Paired mutations in a nanobody directed at Activator of middle period transcription

Target, Activator of middle period transcription (the sequence may be one domain of it): MSKITYIIKASEDALNEKTASILVHIIKHNFITSGEVREALSEQFSAAVVNSNIGVLIKKGFIENLVTD
Starting nanobody and first parent sequence, numbered, like the target, sequentially along the chain: QVQLQESGGGLVQPGGSLRLSCAASGRISRNAVLSWFRQAPGKEREFVAVAYWGSGSTFYADSVQGRFTVSRDDAKNTVYLQMNSLKPEDTAVYYCAILNSIGSGLARLYWGQGTQVTVSS

A model of the two together, with the target as the first chain:
């Protein structure tokens, strides 16, 4: 089964601090899936919040999907 | 408003050591997150290490754990990457990046220009 992960990209946009904390988690864990982010942050953020902020990170160009198999 | 300048790269033999510096100009927030990444030719940029400016907590990629150490000098606004037991696989351009608060509940990710590390006999 292929694993979808995120590649960190350069971006000039600003992030609110909630979105930035989600980016930090992705930076720290490298090759993490959205499901793994939701699980890891489930005590701080709902799944809906995590999903929305991953979308913001993609839209603003901070991360993009990578298929690793 | 933050500018980063890496230095300390170079050519080194396998088993050797280098210390990279990342000097920041401008205001660095107490909750800033500093990271090291690297990019080998033809590959995507990959995570190396992260350090939390305030707490001093660190985390490393598995491939460098035990060989690389992040440290900082708050008086100089500088973060270091000590790289020991270098291998040819460590050859890459190394980048520092800082995720810094810019006020009004916002943060921005700033990148350095990179410094070349070449590990070759």
């Amino acid at each position: 089964m292929s694993k979808i992960t995120y590649i960190i990209k350069a971006s000039e946009d600003a992030l609110n601090e909630k979105t930035a904390s989600i980016l930090v988690h992705i930076i720290k864990h490298n090759f993490i899936t959205s499901g793994e982010v939701r699980e890891a942050l489930s005590e701080q953020f709902s799944a809906a919040v995590v999903n929305s902020n991953i979308g913001v990170l993609i839209k603003k160009g901070f991360i993009e999907n990578l298929v690793t198999d | 408003q933050v500018q980063l300048q890496e230095s300390g790269g170079g050519l080194v033999q396998p088993g050797g050591s280098l210390r990279l510096s990342c000097a920041a100009s401008g205001r660095i927030s107490r909750n800033a997150v500093l990271s090291w990444f690297r990019q080998a030719p033809g590959k995507e940029r990959e995570f190396v290490a992260v350090a939390y400016w305030g707490s001093g907590s660190t985390f490393y990629a598995d491939s460098v754990q035990g060989r690389f150490t992040v440290s900082r000098d708050d008086a100089k606004n500088t973060v270091y990457l000590q790289m020991n037991s270098l291998k040819p696989e460590d050859t890459a351009v190394y980048y520092c990046a800082i995720l810094n608060s810019i006020g009004s509940g916002l943060a921005r990710l700033y990148w350095g220009q990179g410094t070349q590390v070449t590990v070759s006999s």

All structures and effects reported here were computed, not measured: a structure prediction model scored each interface, and each effect was read from how those scores compared.

Trial 1. Mutant Y52L+A107Y; the target binding was predicted to be diminished. Y52, in CDR2 of the binder, had packed against target V24, and the leucine that replaced it held no lasting contact. In CDR3, A107 had made a backbone-to-backbone hydrogen bond with target L15. Y107 kept that bond and added packing against N16, E17 and A20. The larger side chain at 107 therefore did not rescue the pair, and the contacts did not show which mutation was at fault. The parent sequence was unchanged.

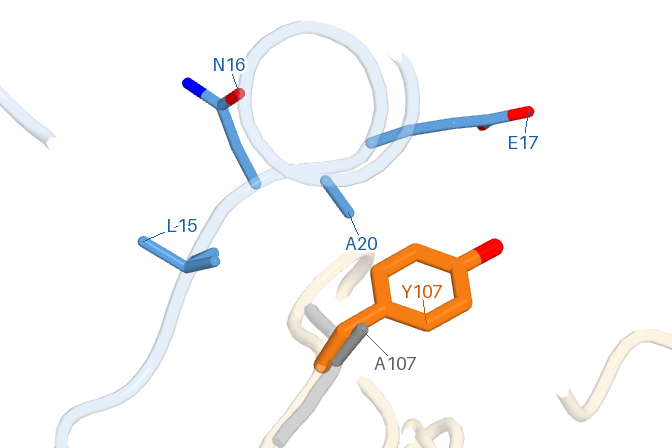
Close-up of A107Y with target residues L15, N16, E17 and A20; the old side chain is gray, the new one orange and the target's residues blue. Each close-up shows one of several predicted models, with close polar atoms joined by dashes; the discussion ignores those that don't recur across predictions.

Trial 2. The binder bearing S35R+L106I was predicted to engage the target far less tightly than the parent sequence does. S35, in CDR1, had only brushed target I27, while L106, in CDR3, had packed against N16. With both mutations in place the model gave no trustworthy placement of the binder, so no new contacts could be read. One plausible reason is that R35 brought a long, charged side chain close to the nonpolar I27. The share due to I106 remained unknown, and neither mutation was kept.

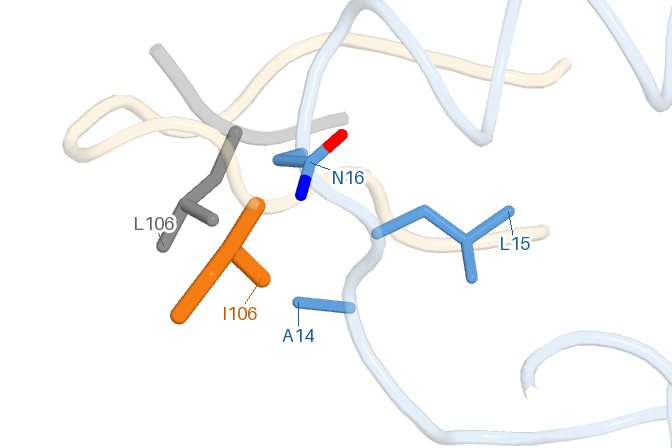
Close-up of L106I, laid onto the parent sequence's pose, with target residues A14, L15 and N16.

Trial 3. Brief assessment of F59W+L106Y: the pair seemed, on prediction, to help binding. F59, in CDR2, had packed against target K28, and W59 did the same with a larger aromatic ring. In CDR3, L106 had touched only N16, whereas Y106 packed against both L15 and N16. The binder's framework residue E44 also gained packing against target F31. The added aromatic surface probably contributed, although the two mutations were not separated. Both were carried into the parent sequence.

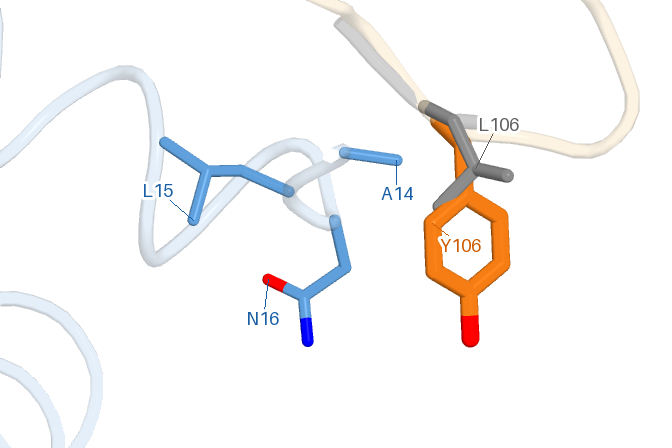
Close-up of L106Y with target residues A14, L15 and N16.

Trial 4. W59F+G105S was assessed; the binder was predicted to underperform the parent sequence by a wide margin. F59 restored the starting residue in CDR2 and still packed against target K28. G105, in CDR3, had formed a backbone-to-backbone hydrogen bond with E17. S105 retained it and packed against E17 as well. The only contact lost was that of the binder's E44 with F31. These changes look too small to explain so large a predicted drop, and its cause was left open. The parent sequence kept W59 and G105.

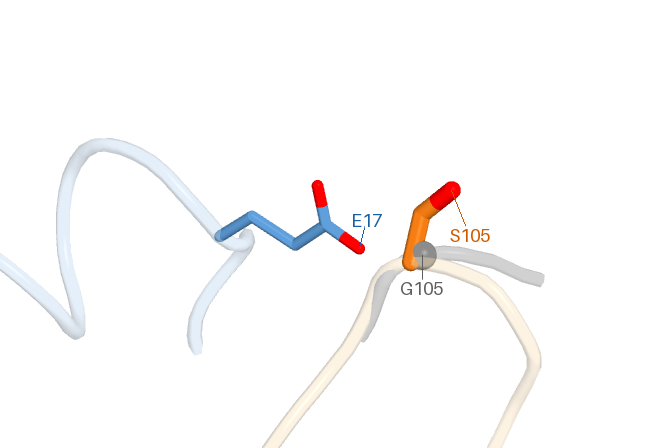
Close-up of G105S with target residue E17.

Trial 5. Mutant Y52K+G105Y; the target binding was predicted to be greatly diminished. In the parent sequence, Y52 packed against target V24 and hydrogen-bonded to K28, and G105 held its backbone bond with E17. The mutant could not be placed with confidence, so the fate of these contacts was unknown. K52 would have set a second positive charge near K28, and this repulsion may have contributed. Y105 also put a bulky ring where there had been no side chain, and the two effects could not be told apart. Both mutations were dropped.

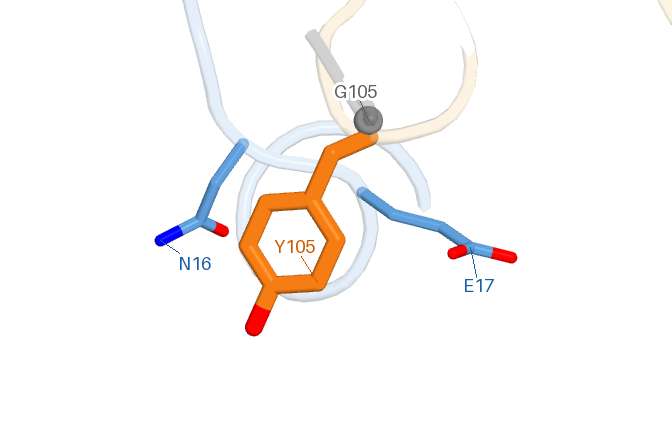
Close-up of G105Y with target residues N16 and E17.

Trial 6. The binder bearing L99I+Y106W was predicted to engage the target less tightly than the parent sequence does. L99, in CDR3, had packed against target A20; I99 made only loose contact with A20, L23 and V24. W106 kept the packing of Y106 against L15 and N16 and extended it to A14. Elsewhere, the binder's E44 lost F31 and its R108 lost its packing against E12. The weakened contacts may have outweighed the gain at 106, but the pair did not isolate either mutation. The parent sequence stayed as it was.

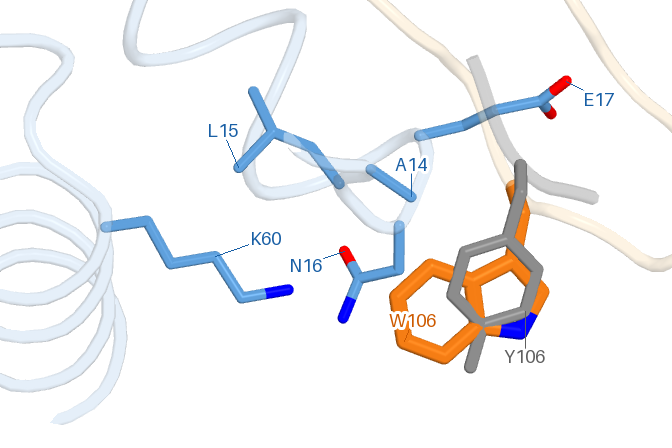
Close-up of Y106W with target residues A14, L15, N16, E17 and K60.

Trial 7. Brief assessment of G105S+R108I: the pair seemed, on prediction, to hurt binding severely. G105 had contributed its backbone bond with target E17. R108, also in CDR3, had used its side chain to hydrogen-bond to the backbone of E12 and had packed against that residue. No dependable pose was obtained for the mutant. Isoleucine can neither form such a side-chain hydrogen bond nor offer a positive charge to the acidic E12, which is a likely part of the loss. The contribution of S105 was not resolved, and neither mutation was retained.

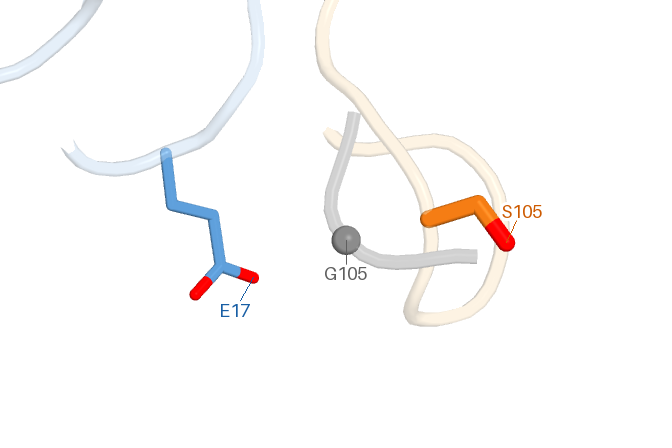
Close-up of G105S, laid onto the parent sequence's pose, with target residue E17.

Trial 8. I102W+A107S was assessed; the binder was predicted to fall far short of the parent sequence. Both positions lie in CDR3. I102 had made slight contact with target A14, and A107 had held the backbone bond with L15. The model could not settle on where the mutant binder sits, so it was unclear whether that bond survived. Tryptophan is much larger than isoleucine, and crowding near A14 is one possible explanation. The effect of the small, polar S107 could not be judged separately. The parent sequence was unchanged.

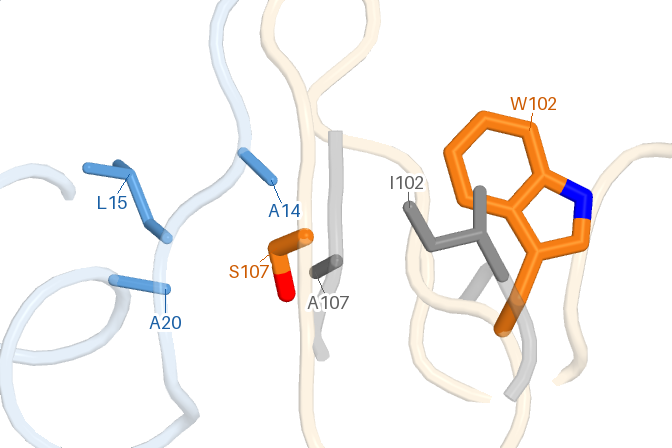
Close-up of A107S and I102W with target residues A14, L15 and A20.

Trial 9. Mutant A107F+L109M; the target binding was predicted to be enhanced. F107 preserved the backbone bond with target L15 and added packing against E17 and A20. Further along CDR3, L109 had packed against F62, and M109 reached both F62 and I27. Each mutation thus enlarged the binder's nonpolar surface beside nonpolar target residues, which probably favored the pair. How the gain divided between them was not determined. Both were carried into the parent sequence.

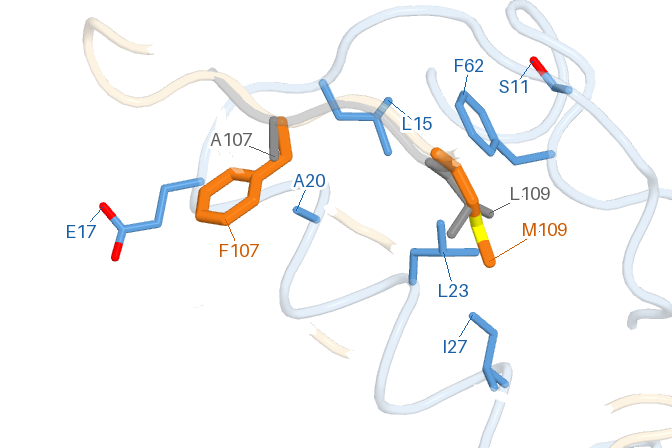
Close-up of L109M and A107F with target residues S11, L15, E17, A20, L23, I27 and F62.

Trial 10. The binder bearing S35P+Y106L was predicted to engage the target more tightly than the parent sequence does. P35, in CDR1, lay as lightly against target I27 as S35 had. L106 returned the starting residue to CDR3, keeping the contact with N16 but giving up the one with L15. M109 also lost its packing against F62. The listed contacts became fewer, so they did not explain the predicted improvement. Both mutations nevertheless entered the parent sequence.

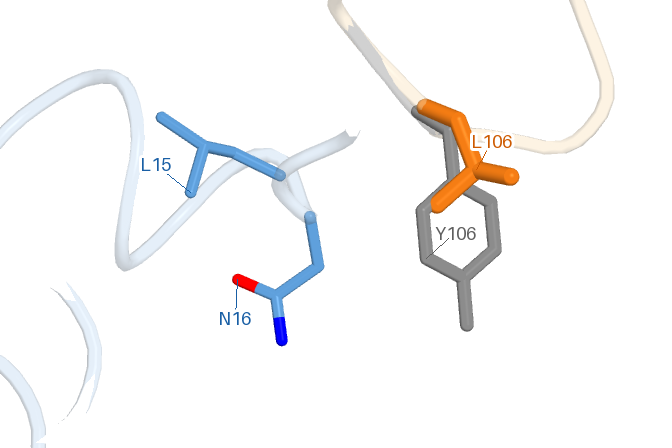
Close-up of Y106L with target residues L15 and N16.

Trial 11. Brief assessment of F107A+M109L: the pair seemed, on prediction, to hurt binding. Both mutations restored starting residues in CDR3. A107 kept the backbone bond with target L15 but lost the packing of F107 against E17 and A20. L109 packed against F62, whereas M109 had packed against I27. The lost aromatic surface at 107 is a reasonable explanation, though M109L was changed at the same time. The parent sequence kept F107 and M109.

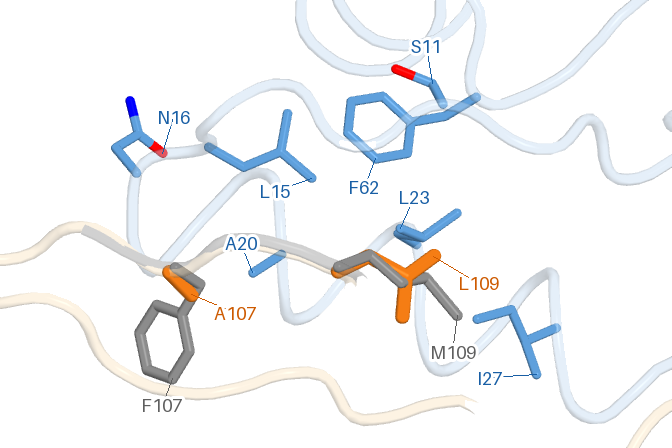
Close-up of F107A and M109L with target residues S11, L15, N16, A20, L23, I27 and F62.

Trial 12. Y52N+Y110S was assessed; the binder was predicted to perform about like the parent sequence. Y52 had hydrogen-bonded to target K28, and N52 made no stable contact. At the end of CDR3, S110 grazed E12 much as Y110 had. Among the neighboring binder residues, R108 lost its packing against E12 while M109 regained F62. That exchange may have balanced the loss at 52. With no predicted advantage, the pair was not adopted.

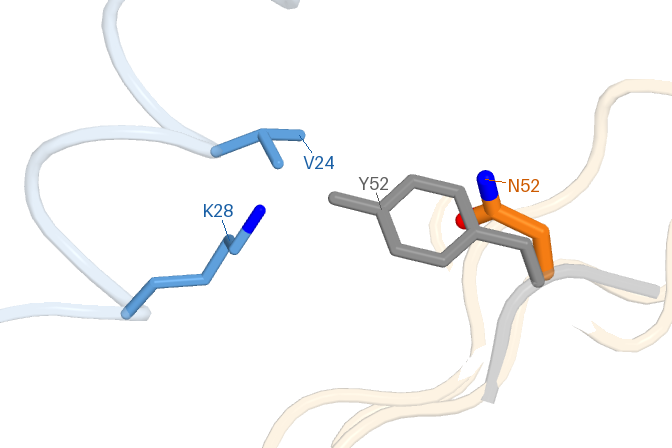
Close-up of Y52N with target residues V24 and K28.

Trial 13. Mutant R108K+M109L; the target binding was predicted to be largely preserved. R108 had hydrogen-bonded through its side chain to the backbone of target E12 and packed against that residue. K108 packed instead against D13 and A14. L109 exchanged the contact of M109 with I27 for one with F62, and the binder's P35 then packed against I27. Lysine retained a positive charge in an acidic stretch of the target, which may be why the change at 108 was tolerated. The parent sequence was left as it stood.

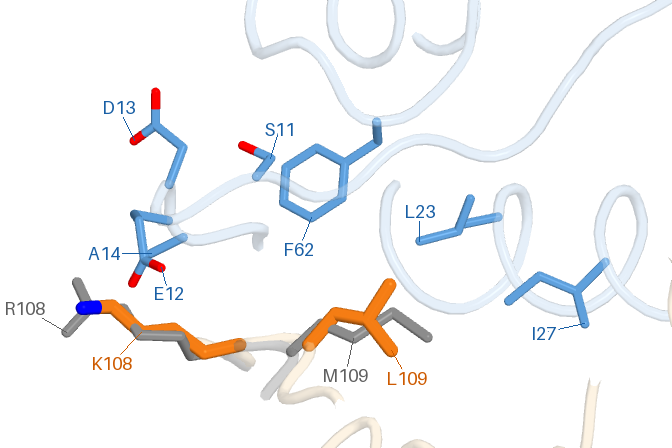
Close-up of R108K and M109L with target residues S11, E12, D13, A14, L23, I27 and F62.

Trial 14. The binder bearing V33M+L106W was predicted to engage the target more tightly than the parent sequence does. M33, in CDR1, packed against target V24 as V33 had. In CDR3, L106 had met only N16, whereas W106 packed against A14, L15 and N16. M109 recovered its contact with F62, while V50, in CDR2, lost its contact with K28. The broad aromatic surface of W106 is the likelier contributor, judging by the contacts, but M33 was not tested apart from it. Both mutations were carried into the parent sequence.

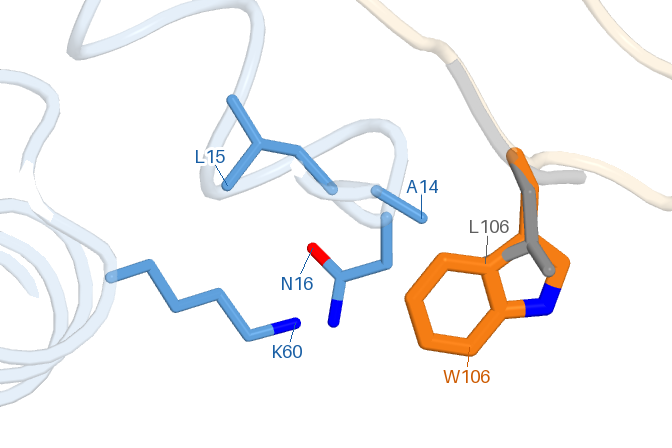
Close-up of L106W with target residues A14, L15, N16 and K60.

Trial 15. Brief assessment of F107A+M109L, the pair from Trial 11, in the newer parent sequence: the mutations seemed, on prediction, to hurt binding severely. A107 again kept the backbone bond with target L15 and lost the packing against E17 and A20. L109 held F62 but not I27, and the hydrogen bond from Y52 to K28 disappeared. Because M109L had been tolerated beside R108K in Trial 13, the loss of the F107 ring is the likelier cause, although the parent sequences differed. Neither mutation was kept.

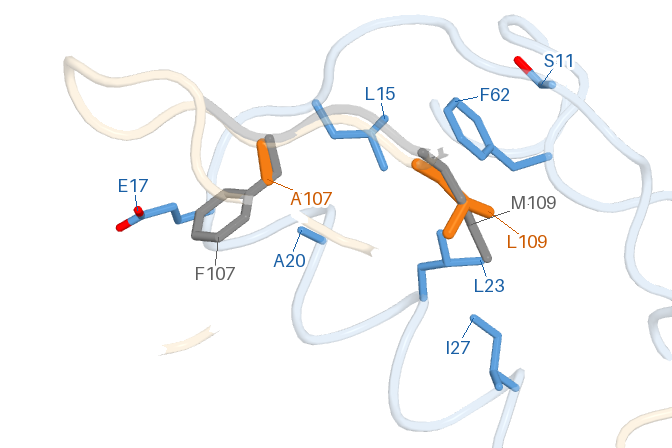
Close-up of F107A and M109L with target residues S11, L15, E17, A20, L23, I27 and F62.

Trial 16. L99D+G105R was assessed; the binder was predicted to underperform the parent sequence by a wide margin. L99 had rested lightly against target A20 and V24, and G105 had kept its backbone bond with E17. The mutant yielded no pose that could be relied on. D99 would have placed a negative charge beside two nonpolar residues, a probable disadvantage. R105 was a second large change, and its effect was not separated. The parent sequence was unchanged.

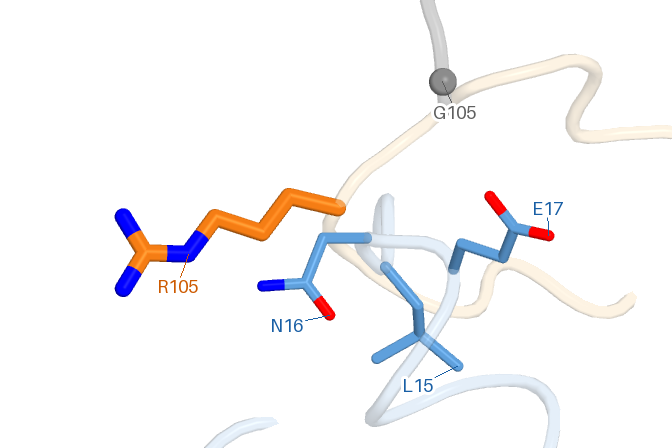
Close-up of G105R, laid onto the parent sequence's pose, with target residues L15, N16 and E17.

Trial 17. Mutant L99R+Y110W; the target binding was predicted to be greatly diminished. R99 packed against target V24, where L99 had only touched A20 and V24. W110 remained in slight contact with E12, as Y110 had been, and the binder's R108 gained packing against A14. The contact list therefore did not account for the loss. A charged side chain set against nonpolar V24 offers a tentative reason, with W110 not excluded. Both mutations were dropped.

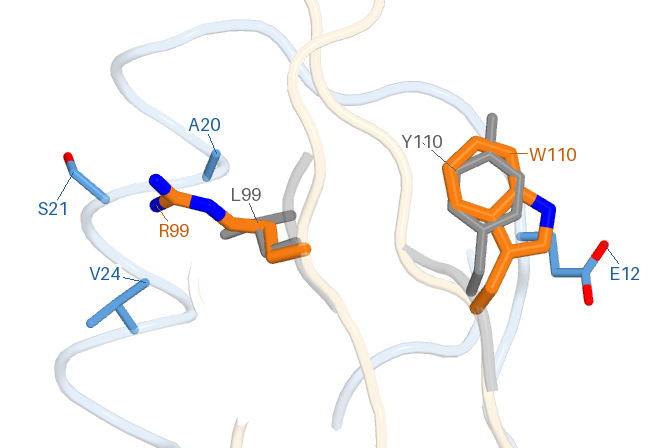
Close-up of L99R and Y110W with target residues E12, A20, S21 and V24.

Trial 18. The binder bearing G105H+W106I was predicted to engage the target about as tightly as the parent sequence does. H105 retained the backbone bond with target E17 and formed a further hydrogen bond to that residue. I106 made only loose contact with A14, L15 and N16, against which W106 had packed. The new polar contact may have offset the loss of aromatic packing. The parent sequence kept G105 and W106.

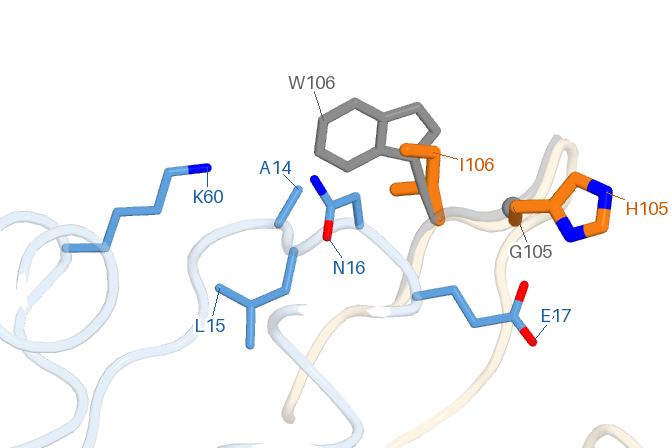
Close-up of W106I and G105H with target residues A14, L15, N16, E17 and K60.

Trial 19. Brief assessment of M109D+Y110F: the pair seemed, on prediction, to hurt binding severely. M109 had packed against target I27 and F62, and Y110 had lain lightly against E12. The mutant could not be positioned reliably. D109 replaced a nonpolar side chain with a charged one facing two nonpolar residues, which probably accounts for much of the loss. F110 was not tested alone. Neither mutation was adopted.

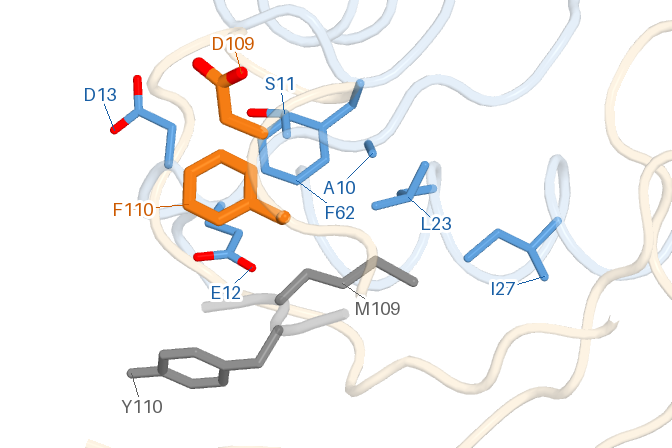
Close-up of M109D and Y110F, laid onto the parent sequence's pose, with target residues A10, S11, E12, D13, L23, I27 and F62.

The parent sequence established in Trial 14 was thus the best design overall. It carried V33M, S35P, F59W, L106W, A107F and L109M, and was predicted to bind far better than the starting nanobody.

Final nanobody: QVQLQESGGGLVQPGGSLRLSCAASGRISRNAMLPWFRQAPGKEREFVAVAYWGSGSTWYADSVQGRFTVSRDDAKNTVYLQMNSLKPEDTAVYYCAILNSIGSGWFRMYWGQGTQVTVSS

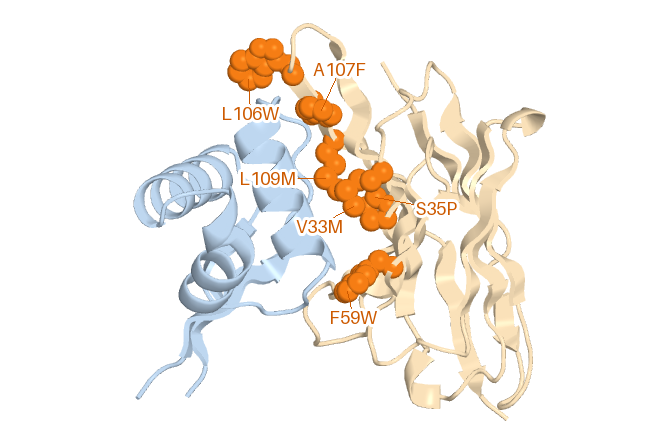
The whole final complex, with the target in pale blue, the binder in pale orange and the side chains that differ from the start shown as orange spheres.

Taken together, the predictions favor a binder whose CDR3 lies along target residues E12 to A20 and reaches I27 and F62. Position 107 calls for a large nonpolar side chain: phenylalanine packed against E17 and A20, and both trials that removed it were predicted to be worse. Tyrosine there gave similar contacts but came with a losing pair, so its own merit is unknown. Position 109 suits methionine, with leucine a possible substitute, beside I27 and F62; the predictions speak against aspartate. At position 106, tryptophan covered A14, L15 and N16 most fully, yet its record was mixed, and isoleucine was tolerated when H105 accompanied it.

Position 108 appears to need a positive charge near E12 and D13, supplied by arginine or lysine. Position 99 is best left as leucine, since every pair that changed it was predicted to lose, most heavily with a charged residue. Glycine at 105 is the cautious choice: serine, tyrosine and arginine all appeared in heavily losing pairs, and only histidine was tolerated.

In CDR2, tryptophan at 59 is favored against K28, while Y52 seems less critical, since asparagine was tolerated there; lysine is best avoided so close to K28. In CDR1, methionine at 33 and proline at 35 came with improvements but were never isolated, and arginine at 35 is discouraged. The framework residues F37, E44, F47 and W111 were never varied. In the final model they contacted I7, I8, A10, S11, E12, I27, K28 and N30, so keeping them is the cautious course.